The target was a DNA binding protein with this sequence: MEPEEKDRRLWAKIDVDYFDNAKIDTLSDSAQLLHLGLILKAKKQQKGGVMSARTCKARGDAALKELVDGGLIHKIDARTYQLHDYGKHQSDAVELSEKRAKVGRRGAHVTNHEKRRIYVEACEHCQQAAVDGEEWLKHAELGA

The starting minibinder was: QSPFEQSVEQLRKAYNDPNADSVYLPGGPKGEGEKELKEFWDNVEVLAPLLRKVYLRKKALNQ

Predicted complex (target, then binder):
Amino acid sequence: MEPEEKDRRLWAKIDVDYFDNAKIDTLSDSAQLLHLGLILKAKKQQKGGVMSARTCKARGDAALKELVDGGLIHKIDARTYQLHDYGKHQSDAVELSEKRAKVGRRGAHVTNHEKRRIYVEACEHCQQAAVDGEEWLKHAELGA
Amino acid sequence: QSPFEQSVEQLRKAYNDPNADSVYLPGGPKGEGEKELKEFWDNVEVLAPLLRKVYLRKKALNQ
Repeated sequence: MEPEEKDRRLWAKIDVDYFDNAKIDTLSDSAQLLHLGLILKAKKQQKGGVMSARTCKARGDAALKELVDGGLIHKIDARTYQLHDYGKHQSDAVELSEKRAKVGRRGAHVTNHEKRRIYVEACEHCQQAAVDGEEWLKHAELGA
Repeated sequence: QSPFEQSVEQLRKAYNDPNADSVYLPGGPKGEGEKELKEFWDNVEVLAPLLRKVYLRKKALNQ
């Protein structure tokens, strides 16, 4: 049974120099609130800063237009926007998200490969098990 | 102590620490419930000005 994630795993790291960016400093207060809120919301969604138009309009169309005009968000299509440089400004958050995805893949590896004694070359955890000399490999079959 | 209250405390501590470089703010709600979204945006309305105060304080101390 996997333990539940604590609320702290849903935290976004924000630089104290957040407002030291000219693109942010020139925004209205409403647009600054929108941008900060979108960064925080994007952390929970874990989709690399890709966000729905409905979410991006949470503080009104004018605030969203400021972000678009200022280059802080980019319209992908009628329904979808991309936060500008989200990964660059949230690199620790992206790294944490990738660590959590890796943990999930490890659970699947244990269930589907290790316990079933099936080695899958594309599985990073099977490859690491081979490097580590894990005993279950002595009786494993090569999988697809 | 709620994640919001923890963030306010982090900002208070960062305000008095000239070496602070980041804080952790709570991510938005996973769901799309109207009550949870309203609470989230209300919290952002409090956190953003506090973060600005920390920034301005740090800039003044590091001149």

Nothing was measured in the lab; every structure and every effect on binding is a model's prediction.

The first variant combined V23E, F40Y and K58L, and it was predicted to bind far worse. Originally, binder V23 made a backbone hydrogen bond with target I14, F40 lay against target G37 and L40, and K58 touched target V16. The variant could not be placed reliably, so its contacts are unknown. A charge on the pairing strand or a hydroxyl on a packed ring could be costly, but neither was tested alone.

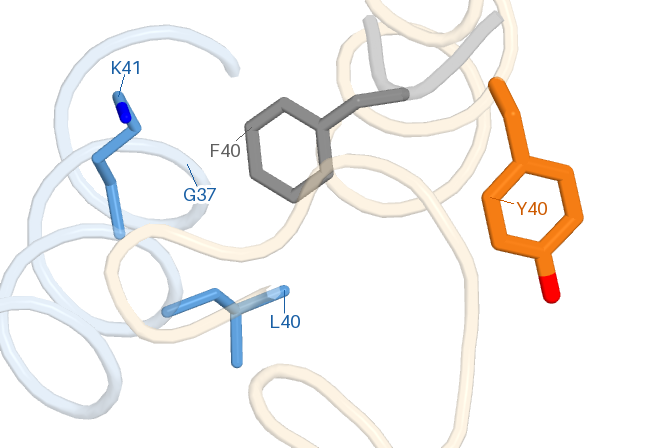
F40Y, overlaid on the earlier design's pose, with the old side chain gray, the new one orange, and target G37, L40 and K41 blue. Only one of the repeated predictions is pictured each time, with dashes for its possible hydrogen bonds; the discussion ignores those that don't recur across predictions.

With Q6T, F40W and V54L, again made on the starting sequence, the modelled interface deteriorated. Binder positions 6 and 54 kept their respective partners, target W11 and V16, while the larger ring at 40 in the second helix added target K41. These contacts don't explain the loss, and the start remained the working design.

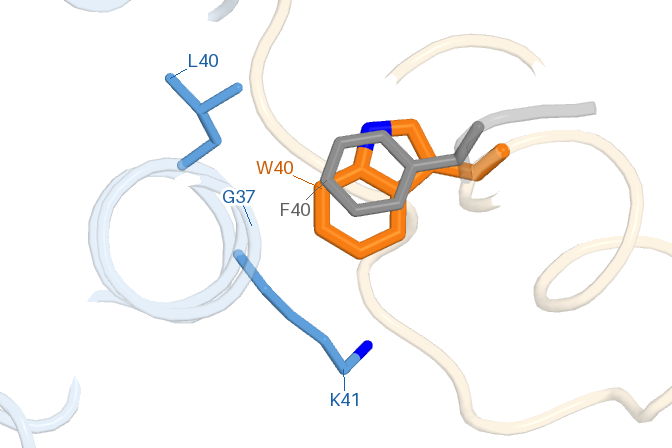
F40W beside target G37, L40 and K41.

Q10R, S22T and G27A together were favored by the calculation and became the working design. In the binder's loop, A27 kept the backbone hydrogen bond to target L10 and added packing against target L10, W11, K43 and K44. R10 in the first helix rested on target W11, which glutamine had only grazed, and T22 stayed on target K13. The new methyl at 27 plausibly filled a small gap, though the edits share the credit.

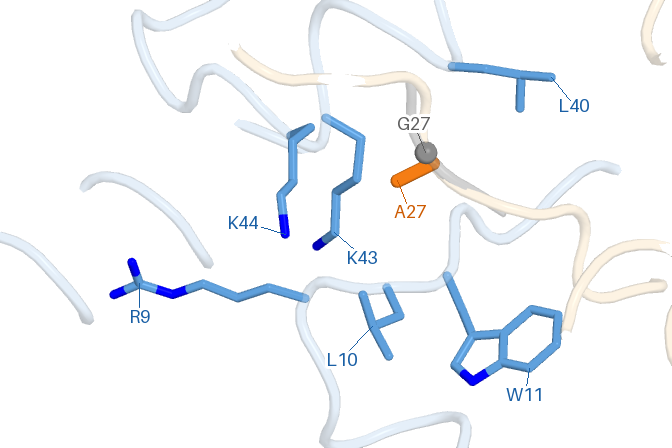
G27A among target R9, L10, W11, L40, K43 and K44.

Next came L25Y, K30E and Y55F, predicted to be strongly deleterious. Binder Y25 kept its strand pairing and reached target L36, but put a bulky, polar-tipped ring among aliphatic side chains. E30 formed a salt bridge with target K44, while the loop lost backbone hydrogen bonds to target K41 and Q45. F55 lacked the hydroxyl that had bonded to target D20. Any of these could have contributed.

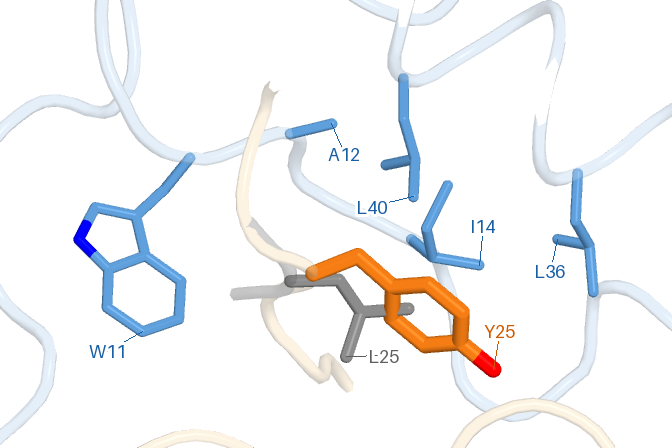
L25Y with target W11, A12, I14, L36 and L40.

The pair R10K and W41F was predicted to be neutral and was not kept. Lysine still lay against target W11. Phenylalanine at binder position 41 covered the tryptophan's patch of target L34, G37, A58 and R59, plus L33, suggesting that a smaller aromatic ring can serve there.

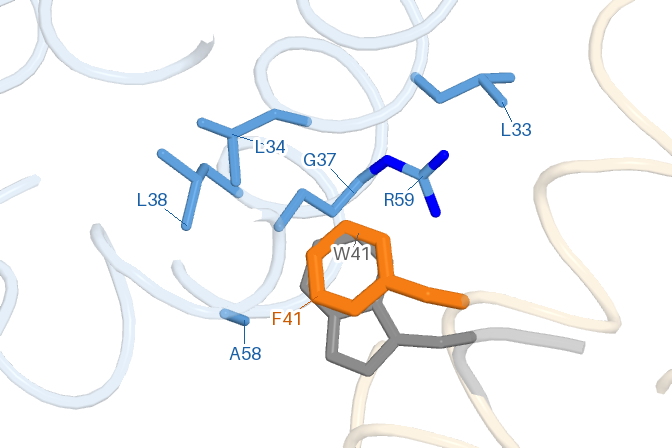
W41F against target L33, L34, G37, L38, A58 and R59.

Q6R with R10Q left predicted binding about the same, so the working design stood. Binder Q10 touched target M1 in place of W11, while R6 maintained the contact glutamine had made with target W11. Arginine at 10 therefore looked dispensable, at least with another arginine a helical turn away.

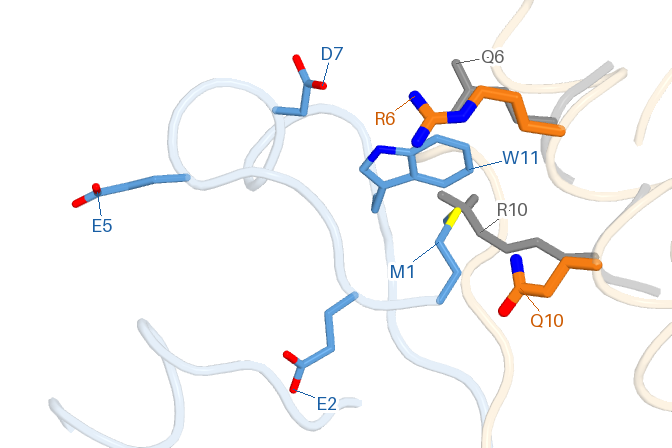
R10Q and Q6R near target M1, E2, E5, D7 and W11.

For T22Y, G28W and K30D, the calculation showed no real preference, and they were set aside. Binder Y22 extended from target K13 to D15, and D30 traded backbone hydrogen bonds for a salt bridge with target K44. W28 lost glycine's backbone bond to target L40 and only skimmed the surface. Gains and losses may have cancelled.

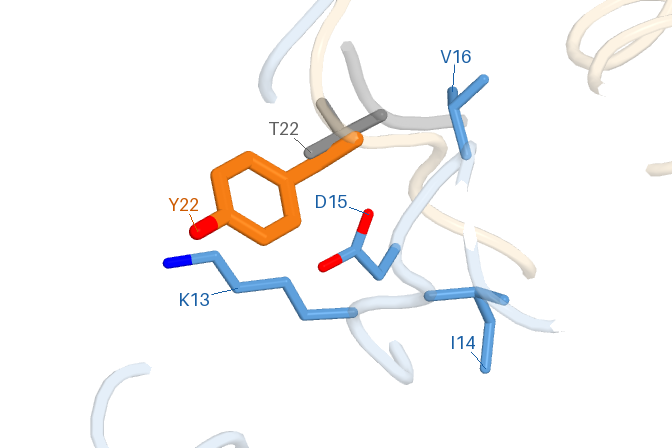
T22Y alongside target K13, I14, D15 and V16.

When L47I and A48K were introduced into the second helix, the modelled interface improved, and both were carried forward. Binder A48 had hardly reached the target. Lysine laid its aliphatic stem along target F19, Q32, L33 and L36, formed a salt bridge with target D29 and hydrogen-bonded to target Q32. That chemistry suits a greasy patch with a polar rim. Binder I47 only brushed target L36, making lysine the likelier contributor, although it was not isolated.

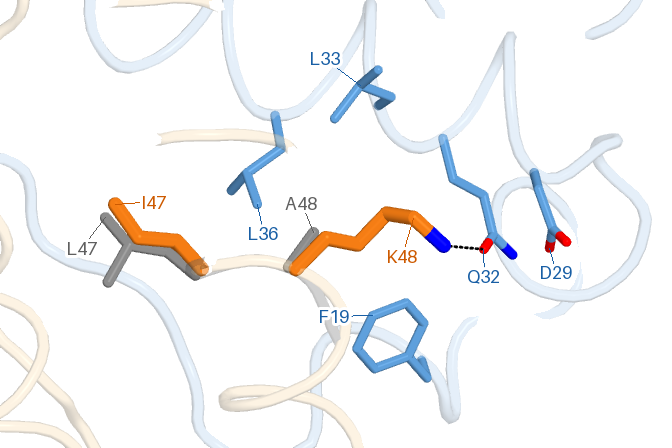
A48K and L47I facing target F19, D29, Q32, L33 and L36.

The variant with G28F, E32Q and L51V was predicted to bind worse. Binder L51 had touched target I14, Y18, F19 and L36, whereas the shorter valine reached only Y18 and F19. F28 exchanged a backbone bond with target L40 for packing, and Q32 had no lasting contact. Since a large residue at 28 had been tolerated earlier, thinner hydrophobic packing at 51 is a reasonable suspect.

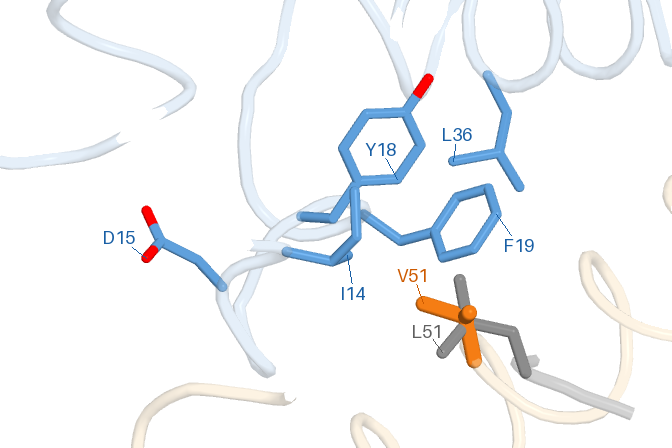
L51V with target I14, D15, Y18, F19 and L36.

G33S, E45S and R57K were predicted to be beneficial and joined the working design. Binder positions 33 and 57 had no stable target contact before or after. S45 stayed against target L33 but gave up glutamate's salt bridge with target R59. In the loop, P29 gained packing on target K41 and K30 lost it on target K44. The contacts offer no clear reason for the gain.

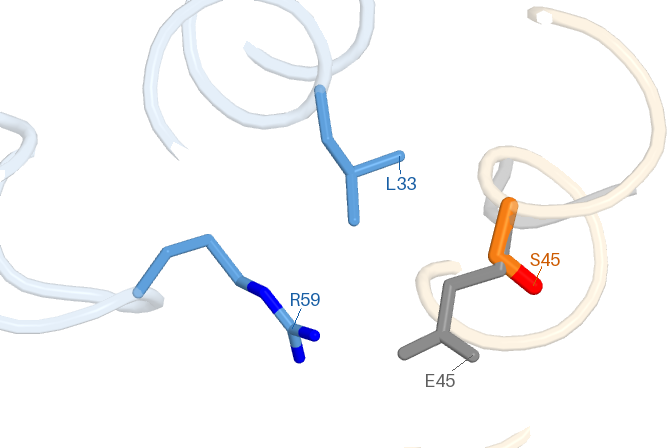
E45S near target L33 and R59.

The combination of P26T, E32L and K48R was disfavored by the calculation. Binder T26 added a hydrogen bond to the backbone of target L10, but neighboring A27 lost its own backbone bond there, along with packing on target L10 and K43. Leucine at 32 removed a salt bridge with target K41. R48 preserved the polar contacts with target D29 and Q32 but left target L36. Proline may have been holding the end of the strand in shape, though the other losses could matter too.

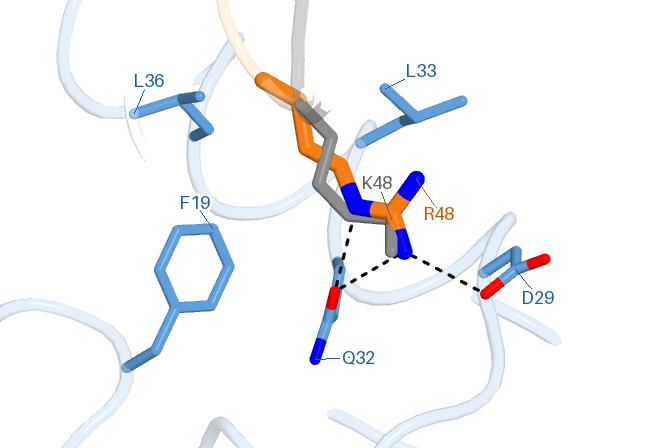
K48R beside target F19, D29, Q32, L33 and L36.

After Y24D and R52S, the modelled interface deteriorated. On the binder's strand, Y24 had lain against target W11 and K13. Aspartate still touched W11 and made a salt bridge with K13, but offered much less surface. S52 stayed on target F19 and lost arginine's hydrogen bond to target Q32. The new charge pair apparently could not make up for shrinking both side chains.

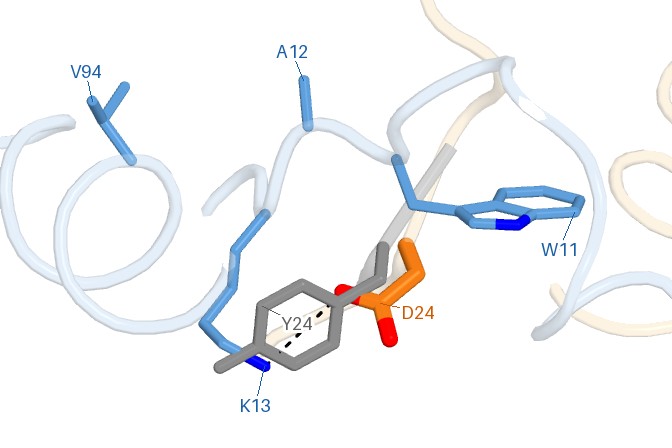
Y24D with target W11, A12, K13 and V94.

D21R, V44I and K48S came out neutral in the prediction and were not adopted. Binder position 21 bonded to target V16 through its backbone, which arginine did as well. I44 retained target L33 and G37 but not L36. S48 lost the salt bridge to target D29, the hydrogen bond to target Q32 and most of its packing. Either the lysine mattered less than its contacts suggested, or the accompanying edits compensated.

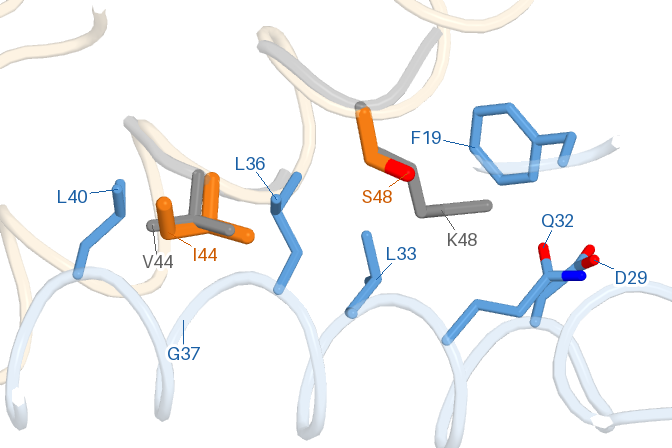
K48S and V44I with target F19, D29, Q32, L33, L36, G37 and L40.

A variant carrying Y24N, A27S and V54A was predicted to bind worse. Binder N24 no longer reached target K13. A54 made only glancing contact with target V16, which binder K58 also let go. S27 kept alanine's contacts and added a hydrogen bond to the backbone of target L10, so lost packing at 24 and 54 seems the likelier cause.

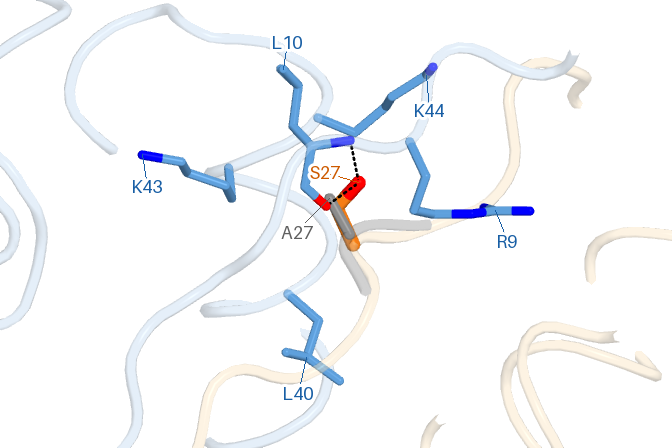
A27S among target R9, L10, L40, K43 and K44.

T22A, A27V and V44A were strongly disfavored by the calculation. Binder A22 still touched target K13. V27 gained contact with target L40, but the loop's bonding shifted: binder G28 switched its backbone partner from target L40 to L10, and P29 came off target K41. In the helix, A44 lost target L36 and G37. A branched residue may have crowded the loop while alanine left the helix underpacked.

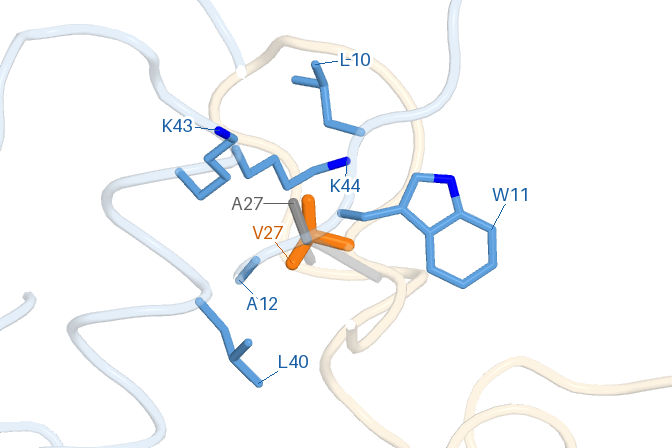
A27V with target L10, W11, A12, L40, K43 and K44.

With W41V and Y55M, the modelled interface deteriorated sharply. Binder W41 had spanned target L33, L34, G37, A58 and R59, and valine reached only R59. M55 packed against target V16, D17 and F19 but lost the hydrogen bond to target D20. Both the broad ring at 41 and the hydroxyl at 55 plausibly mattered, in unknown proportions.

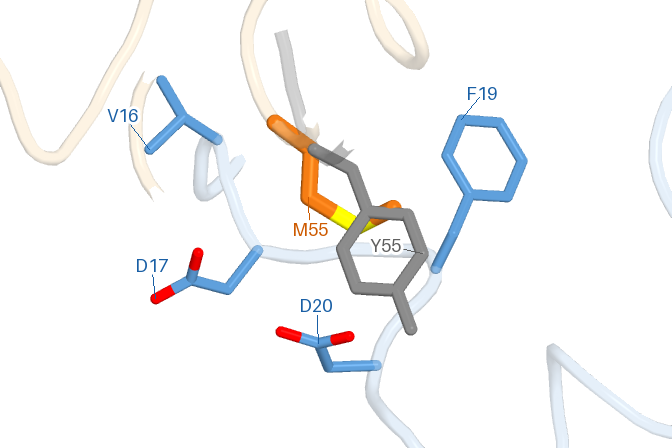
Y55M next to target V16, D17, F19 and D20.

The best design carried Q10R, S22T, G27A, G33S, E45S, L47I, A48K and R57K. It was predicted to bind far better than the start, with a confidently modelled interface.

Its sequence was: QSPFEQSVERLRKAYNDPNADTVYLPAGPKGESEKELKEFWDNVSVIKPLLRKVYLKKKALNQ

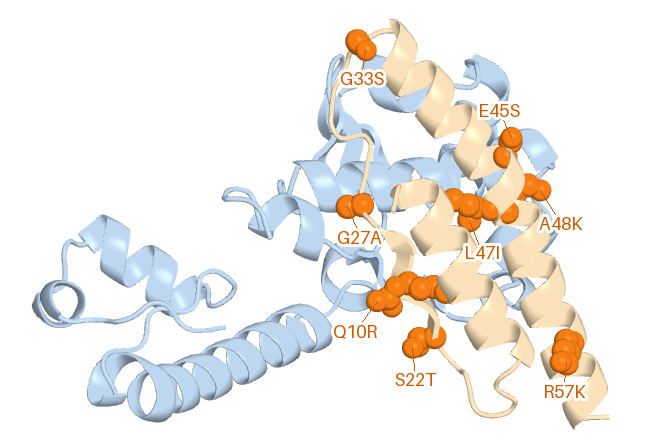
The whole final complex, with the target pale blue, the binder pale orange and side chains that differ from the start as orange spheres.

Overall, the predictions favored a binder whose strand and flanking loop residues paired with the target's backbone, joining binder positions 21, 23, 25 and 27 to target V16, I14, A12 and L10. Along that stretch, the preferred binder residues were valine at 23, tyrosine at 24 across target W11 and K13, leucine at 25, proline at 26 and a small alanine at 27. Positions 6, 10 and 21 tolerated other polar side chains.

On the binder's second helix, the predictions favored phenylalanine at 40 and an aromatic ring at 41 around target G37, with valine or isoleucine at 44. Further along, they favored leucine at 51 against target I14, Y18 and F19, valine at 54 on target V16, and tyrosine at 55 bonded to target D20. Lysine at 48 suited the rim formed by target D29 and Q32, but appeared replaceable.

The changes to avoid, by these calculations, were shrinking binder positions 24, 41, 44, 51 or 54, enlarging 25 or 40, putting a charge at 23 or a branched side chain at 27, and removing the hydroxyl at 55. Extra salt bridges were no guarantee of better predicted binding. Because every variant combined edits, each of these single-position preferences remains an inference.